A binder for this site had to satisfy mixed chemistry: helices bearing charged, polar and aromatic side chains, next to a hydrophobic strand whose backbone can also make hydrogen bonds. The target was an aminopeptidase P family N-terminal domain-containing protein from a Mesorhizobium species, and the binder was a nanobody.

Target sequence: MNEPTNSGMDFPVEEYRTRLQRTQEEMAKHDLPVLLLHQPENIQYLTGLDSGAGFFSYHAVAVPSHGDPVLILRDVEIPAAHVTSWVRSHTSYA

Starting nanobody: DVQLQASGGGSVQAGGSLRLSCVASQNLSDDALLGWYRQVPGSQRERVALILLVLTLYAGSVEGRFTISRDNAKNSIYLQMNNLKPEDSAVYYCRADDDGDYWGQGTQVTVSS

The predicted pose of the binder on its target:
């Protein structure tokens, strides 16, 4: 049995891919070609990204209706992103 | 057919708050696209906030001030509107795009300076 969905909880990659696929199907149904998600809860739900406690940071994820999402983070956050998130596409800033 | 009844509009001074409610006549599926839109006479209706599955999305002009939510037990969609500005004055319409695209009748929000 997987851990609860509380802070620090990791799901298998297949779970996140299922969430993404369902989201993309609904996006296509409703003519939404891309979503830009800013809220940490939305980002974590789809990508697993966990920014850690106590830091402020501006994260986003661009979710196209087809294909892989793209994380938008600072360069220094990329190693941490690889620990919690299945997403490997990034656009970074200093 | 789903019928949506919007309410909660009114007059408020700038900086004030209002909570809009929209009650559906039937259960709305988890897959429904739910939203609030607004329209000023003579302008096109603009998207204010959406729920898509568990995701909530906002127009840039309202982000941080407005919160969309749903209560499945009450078949209801809400829009909490804080720090209201005169430019938020409009008729607000709720929408549910489920097995069919349904719109509420609108509720007037008027924000005075």
């Amino acid at each position: 049995m997987n851990e609860p969905t509380n802070s620090g909880m990791d799901f298998p990659v297949e779970e996140y891919r299922t969430r993404l696929q369902r989201t993309q199907e609904e996006m296509a149904k409703h003519d939404l070609p891309v979503l830009l998600l800013h809220q940490p809860e939305n980002i974590q739900y789809l990508t697993g990204l966990d920014s850690g406690a106590g830091f402020f940071s501006y994260h986003a994820v661009a979710v196209p209706s087809h294909g892989d999402p793209v994380l938008i983070l600072r360069d220094v956050e990329i190693p941490a992103a690889h620990v919690t998130s299945w997403v490997r596409s990034h656009t970074s800033y200093a | 057919d789903v019928q949506l009844q919007a309410s909660g509009g009114g007059s408020v001074q700038a900086g004030g708050s209002l909570r809009l409610s929209c009650v559906a006549s039937q259960n709305l599926s988890d897959d429904a696209l739910l939203g609030w839109y607004r329209q000023v006479p003579g302008s096109q209706r603009e998207r204010v906030a959406l729920i898509l599955l568990v995701l909530t999305l906002y127009a840039g002009s309202v982000e941080g001030r407005f919160t969309i939510s749903r209560d499945n037990a009450k078949n209801s969609i809400y829009l909490q509107m804080n720090n209201l500005k005169p430019e938020d004055s409009a008729v607000y319409y709720c929408r549910a795009d489920d097995d069919g695209d349904y719109w509420g009748q609108g509720t007037q929000v008027t924000v005075s300076s």

Residues are numbered sequentially along each chain, not by an antibody scheme. All structures and binding changes here were computed, and none was measured at the bench.

At the start, the binder's CDR1 lay against the target's helical Arg22, Glu26 and His30, with CDR3 also reaching His30. CDR2 ran from Arg22 and Glu26 across to Leu35, Gln39, Asn42 and Tyr45. Each mutant was made from the template, the best design up to that point, and compared with it.

## Mutant 1: positions 33 and 58

What mutating leucine 33 to asparagine and tyrosine 58 to glutamine did to predicted binding was leave it about the same. In CDR1, Leu33 had packed on the target's His30, and Asn33 hydrogen-bonded to both His30 and Glu26. However, Gln58 lost the tyrosine's contact with the target's Gln39, and the binder's Asp97 let go of His30. Gains and losses may have cancelled, and the template stayed.

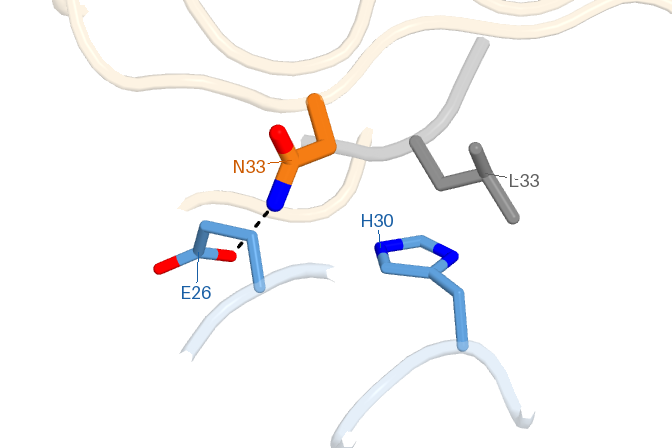
Leucine 33 to asparagine beside Glu26 and His30, with the old side chain gray, the new one orange and target residues blue. These views use one predicted model apiece and draw its polar contacts as dashes; the text counts only contacts that most of the models share.

## Mutant 2: positions 52 and 97

The sequence containing leucine 52 to arginine and aspartate 97 to serine was predicted to bind far more loosely, and was dropped. Leu52 had packed on the target's Glu26, while Asp97 had hydrogen-bonded to His30. Arginine might have paired with the glutamate, but no reliable complex emerged to show which mutation did the harm.

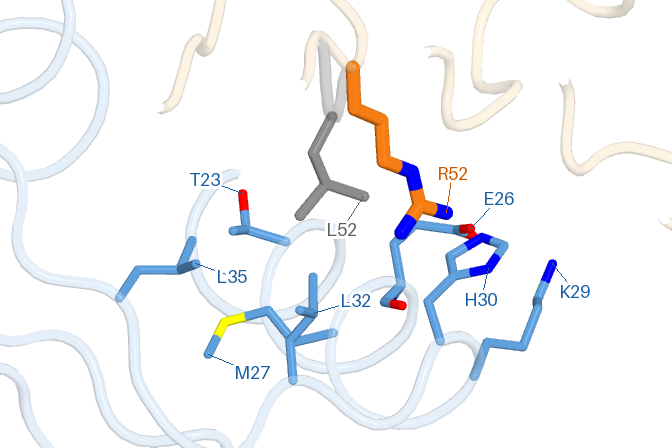
Leucine 52 to arginine, overlaid on the template's pose near the target's Glu26, Met27 and His30.

## Mutant 3: positions 57 and 58

With leucine 57 to aspartate and tyrosine 58 to asparagine, modelled binding was far better. Leu57 had simply rested on the target's Leu35. Asp57 kept that contact, added packing on Leu36 and hydrogen-bonded to its backbone, plausibly pinning CDR2 to the strand. Asn58 left Gln39 and only grazed Leu36 and His38. Elsewhere, the backbones of the binder's Asp31 and Val54 gained hydrogen bonds to His30 and Asn42, respectively. Both mutations entered the template.

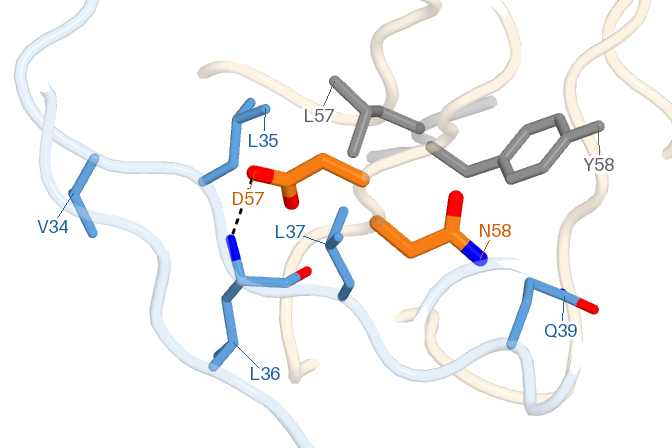
Leucine 57 to aspartate and tyrosine 58 to asparagine, with the target's Leu35, Leu36, Leu37 and Gln39.

## Mutant 4: position 54

When the binder carried valine 54 to tyrosine, its predicted affinity rose. Like the valine, Tyr54 packed on the target's Tyr45 and bonded to Asn42 through its backbone, but it also hydrogen-bonded to Tyr45. Either that bond or the broader aromatic surface could have helped. This became the template.

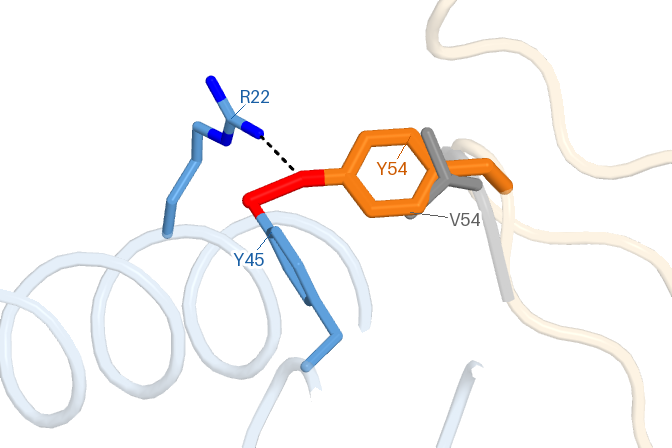
Valine 54 to tyrosine, with the target's Arg22 and Tyr45.

## Mutant 5: position 97

Once aspartate 97 to tyrosine was introduced, computed binding weakened sharply. This CDR3 aspartate had packed against the target's His30 and hydrogen-bonded to it, whereas the mutant could not be placed with confidence. A bulky ring was probably a poor substitute for a compact carboxylate beside the imidazole. Asp97 stayed.

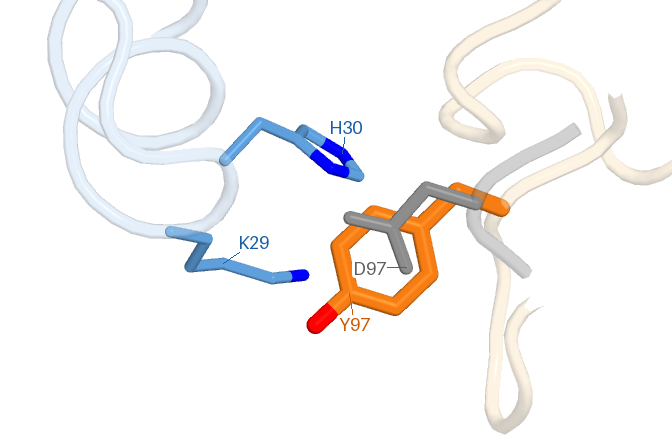
Aspartate 97 to tyrosine, near the target's Lys29 and His30.

## Mutant 6: position 32

The alanine 32 to proline variant was expected to bind much less strongly. Ala32 had only brushed the target's His30, and Pro32 made no lasting contact. The telling change was next door, where the binder's Asp31 lost its packing on Glu26 and its backbone hydrogen bond to His30. Proline's constrained backbone may have reshaped CDR1, and alanine was kept.

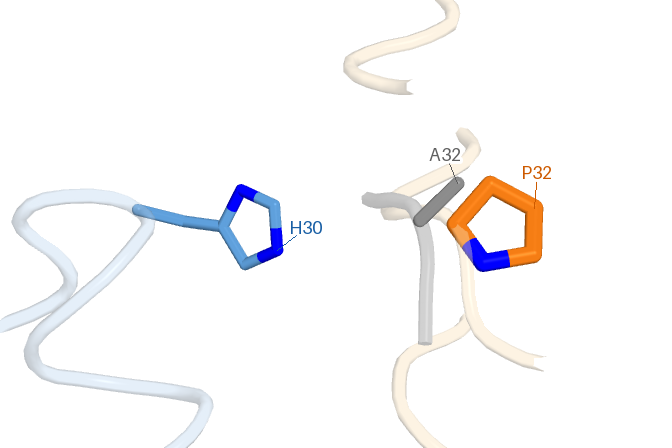
Alanine 32 to proline, beside the target's His30.

## Mutant 7: position 57

The effect of returning aspartate 57 to leucine was to weaken predicted binding greatly, with no dependable pose. Leucine's side chain cannot make the aspartate's hydrogen bond to the backbone of the target's Leu36. Since Asn58 was still present, this suggested that the earlier gain from that pair depended on Asp57, which was retained.

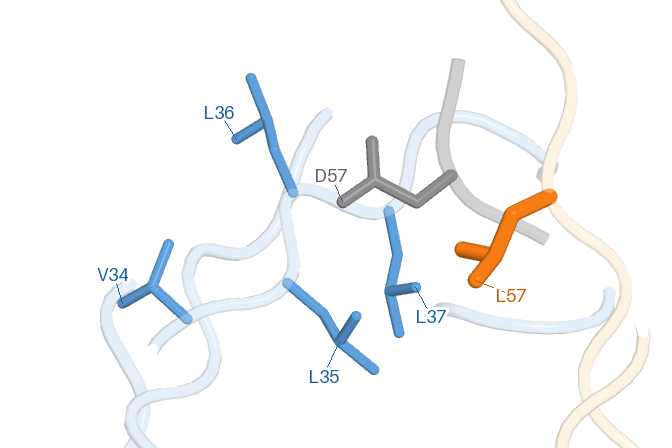
Aspartate 57 to leucine, against the target strand from Val34 to Leu37.

## Mutant 8: position 57

The sequence with aspartate 57 to tyrosine bound far more loosely in the prediction, and it too lacked a credible pose. Tyrosine can hydrogen-bond, but its hydroxyl lies much farther from the main chain and probably could not take the carboxylate's place at the target's Leu36. The template was unchanged.

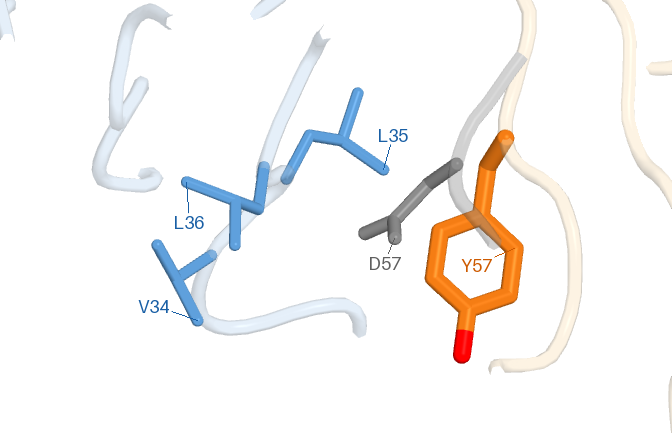
Aspartate 57 to tyrosine, with the target's Val34, Leu35 and Leu36.

## Mutant 9: positions 52 and 97

Under leucine 52 to asparagine and aspartate 97 to serine, modelled binding was much worse, and neither was kept. Leu52 had by now been packing on the target's Met27 as well as Glu26, and Asp97 had held His30. A small amide would offer less nonpolar surface, and serine less reach, but the uncertain pose left their effects inseparable.

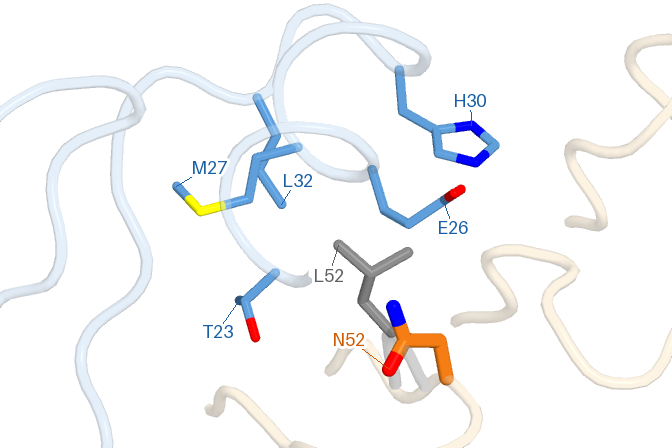
Leucine 52 to asparagine, superimposed on the template's pose by the target's Thr23, Glu26 and Met27.

## Mutant 10: positions 33 and 57

With the binder carrying leucine 33 to valine and aspartate 57 to asparagine, predicted affinity fell steeply. The contacts hardly explained it. Val33 still packed on the target's His30, and Asn57 kept the Leu35 contact and the bond to the Leu36 backbone, losing only its packing on Leu36. The missing charge or the shorter side chain at 33 may have mattered. Both mutations were discarded.

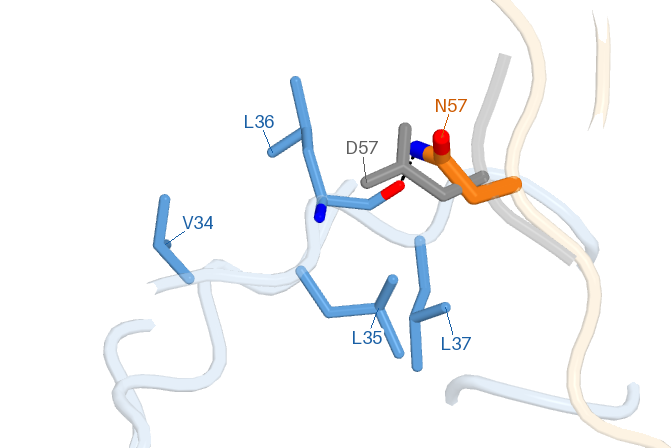
Aspartate 57 to asparagine, alongside the target's Leu35, Leu36 and Leu37.

## Mutant 11: positions 33 and 52

When leucine 33 to tyrosine and leucine 52 to tryptophan were introduced, computed binding deteriorated badly. The leucines had lain against one target helix, Leu33 on His30 and Leu52 on Glu26 and Met27. The larger rings may have crowded it, though there was no trustworthy model to confirm this. The leucines stayed.

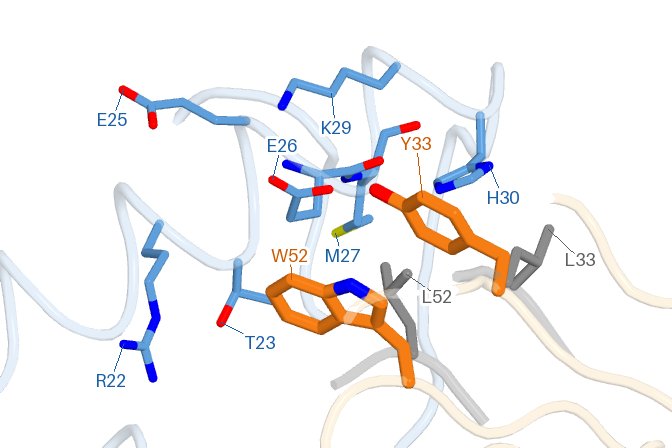
Leucine 33 to tyrosine and leucine 52 to tryptophan, laid onto the template's pose near the target's Glu26, Met27 and His30.

## Mutant 12: positions 31 and 57

The variant with aspartate 31 to glutamate and aspartate 57 to isoleucine was predicted to bind far less strongly, and was set aside. Glu31 looked favorable, trading a like-charge approach to the target's Glu26 for a salt bridge with Arg22. But Ile57 gave up Leu35 and Leu36, including the hydrogen bond, and packed on Leu37 instead. The binder's Leu50 and Leu55 also lost contact with Leu32 and Thr23, respectively. Given the single mutants at 57, isoleucine was the likelier cause.

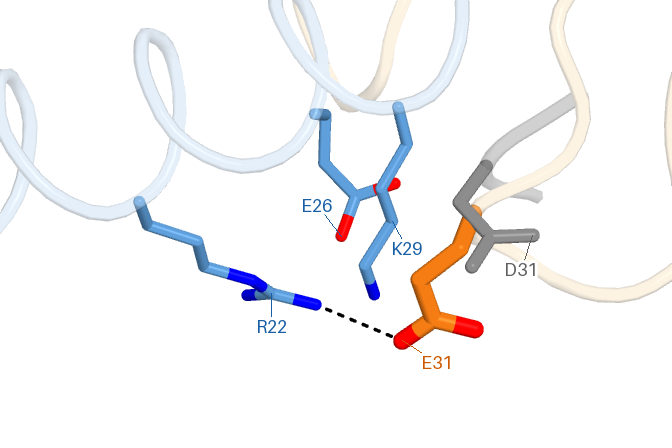
Aspartate 31 to glutamate, with the target's Arg22, Glu26 and Lys29.

## Mutant 13: positions 53 and 54

What leucine 53 to phenylalanine and tyrosine 54 to phenylalanine did together was strengthen predicted binding. Leu53 had packed on the target's Glu26, and Phe53 reached Arg22 as well. Phe54 kept the Tyr45 packing and the backbone bond to Asn42 but lost the hydrogen bond to Tyr45, while the binder's Leu52 slipped off Met27. The ring at 54 therefore seemed to matter more than its hydroxyl, although neither mutation was tested alone. Both were carried forward.

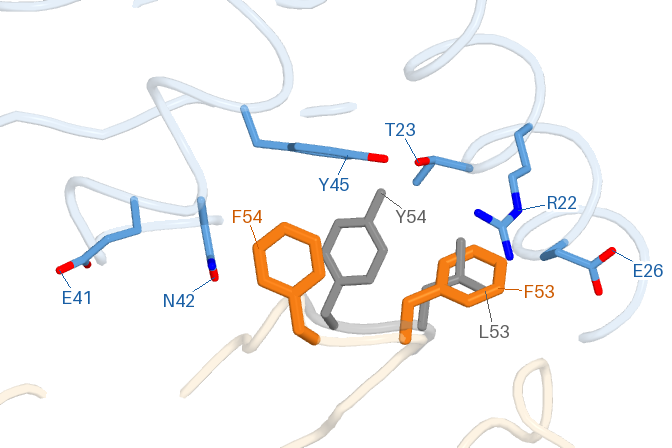
Leucine 53 and tyrosine 54 each to phenylalanine, with the target's Arg22, Glu26, Asn42 and Tyr45.

## Mutant 14: positions 31 and 56

The sequence containing aspartate 31 to histidine and threonine 56 to glutamine was modelled as binding much more loosely. His31 replaced the like-charge approach to the target's Glu26 with a hydrogen bond. Gln56 picked up Gln39 and kept its backbone bond to Asn42, but lost the side-chain bond that threonine had made there. That loss may have been costly, though with new contacts appearing elsewhere the cause was unclear. The template stood.

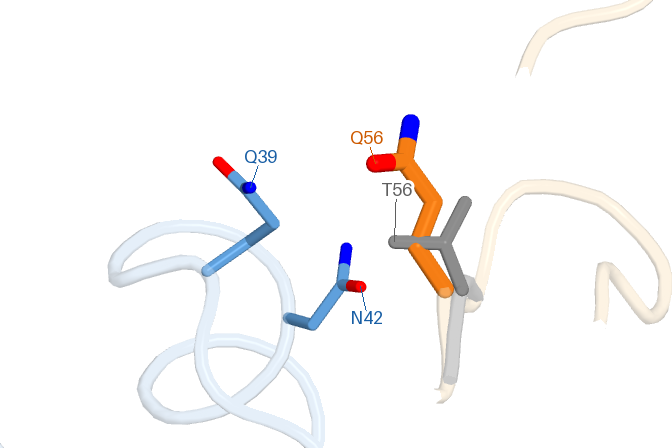
Threonine 56 to glutamine, near the target's Gln39 and Asn42.

## Mutant 15: position 55

Under leucine 55 to alanine, predicted binding was far worse, and no convincing complex formed. Leu55 had packed on the target's Thr23, Leu37 and Asn42, bridging the helices and the strand. A methyl group would probably leave that space unfilled, and the leucine remained.

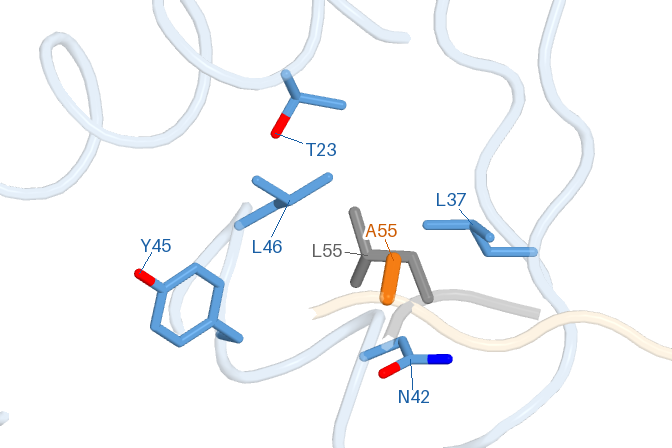
Leucine 55 to alanine, among the target's Thr23, Leu37, Asn42 and Tyr45.

## Mutant 16: positions 53 and 57

With phenylalanine 53 to tryptophan and aspartate 57 to valine, the binder's expected affinity dropped heavily and its placement became uncertain. Phe53 had lain on the target's Arg22 and Glu26, and Asp57 had bonded to the Leu36 backbone. Valine's side chain cannot make that bond, which may have been enough, so tryptophan could not be judged. Neither was adopted.

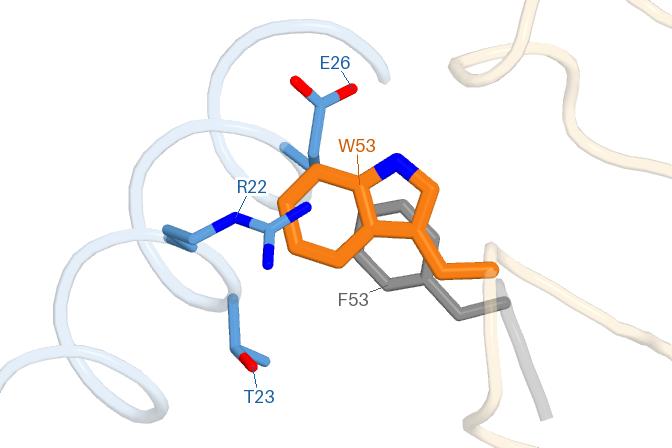
Phenylalanine 53 to tryptophan, with the target's Arg22, Thr23 and Glu26.

## What the target asks of a binder

Mutant 13 was the best design, with a confidently modelled interface and far better predicted binding than the start. It differed by Phe53, Phe54, Asp57 and Asn58, all in CDR2.

Final nanobody: DVQLQASGGGSVQAGGSLRLSCVASQNLSDDALLGWYRQVPGSQRERVALILFFLTDNAGSVEGRFTISRDNAKNSIYLQMNNLKPEDSAVYYCRADDDGDYWGQGTQVTVSS

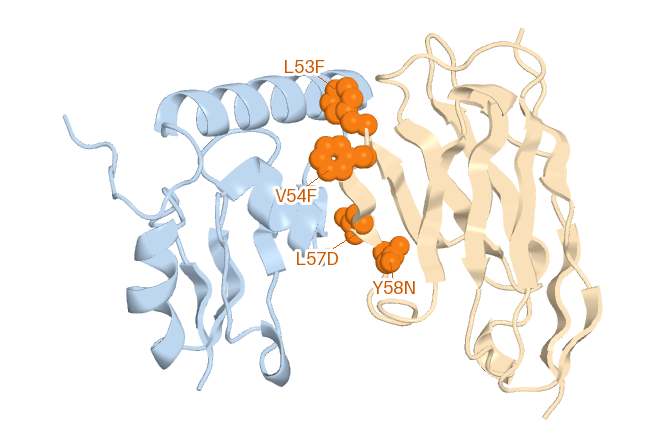
The final complex, with the target pale blue, the binder pale orange and side chains that differ from the start as orange spheres.

The predictions favored an interface carried mainly by the binder's CDR2. They preferred aspartate at 57, bonded to the target's Leu36 backbone, and leucine at 55, filling the space between Thr23, Leu37 and Asn42. They also favored an aromatic ring at 54 against Tyr45 and, on evidence from paired mutations only, phenylalanine at 53 on Arg22 and Glu26 and threonine at 56 bonded to Asn42. Around the target's Glu26 and His30, they supported keeping Asp97 and, less certainly, the leucines at 33 and 52.

The clearest things to avoid were a hydrophobic or aromatic residue at 57, despite the nonpolar strand beside it, along with alanine at 55, proline at 32 and tyrosine at 97.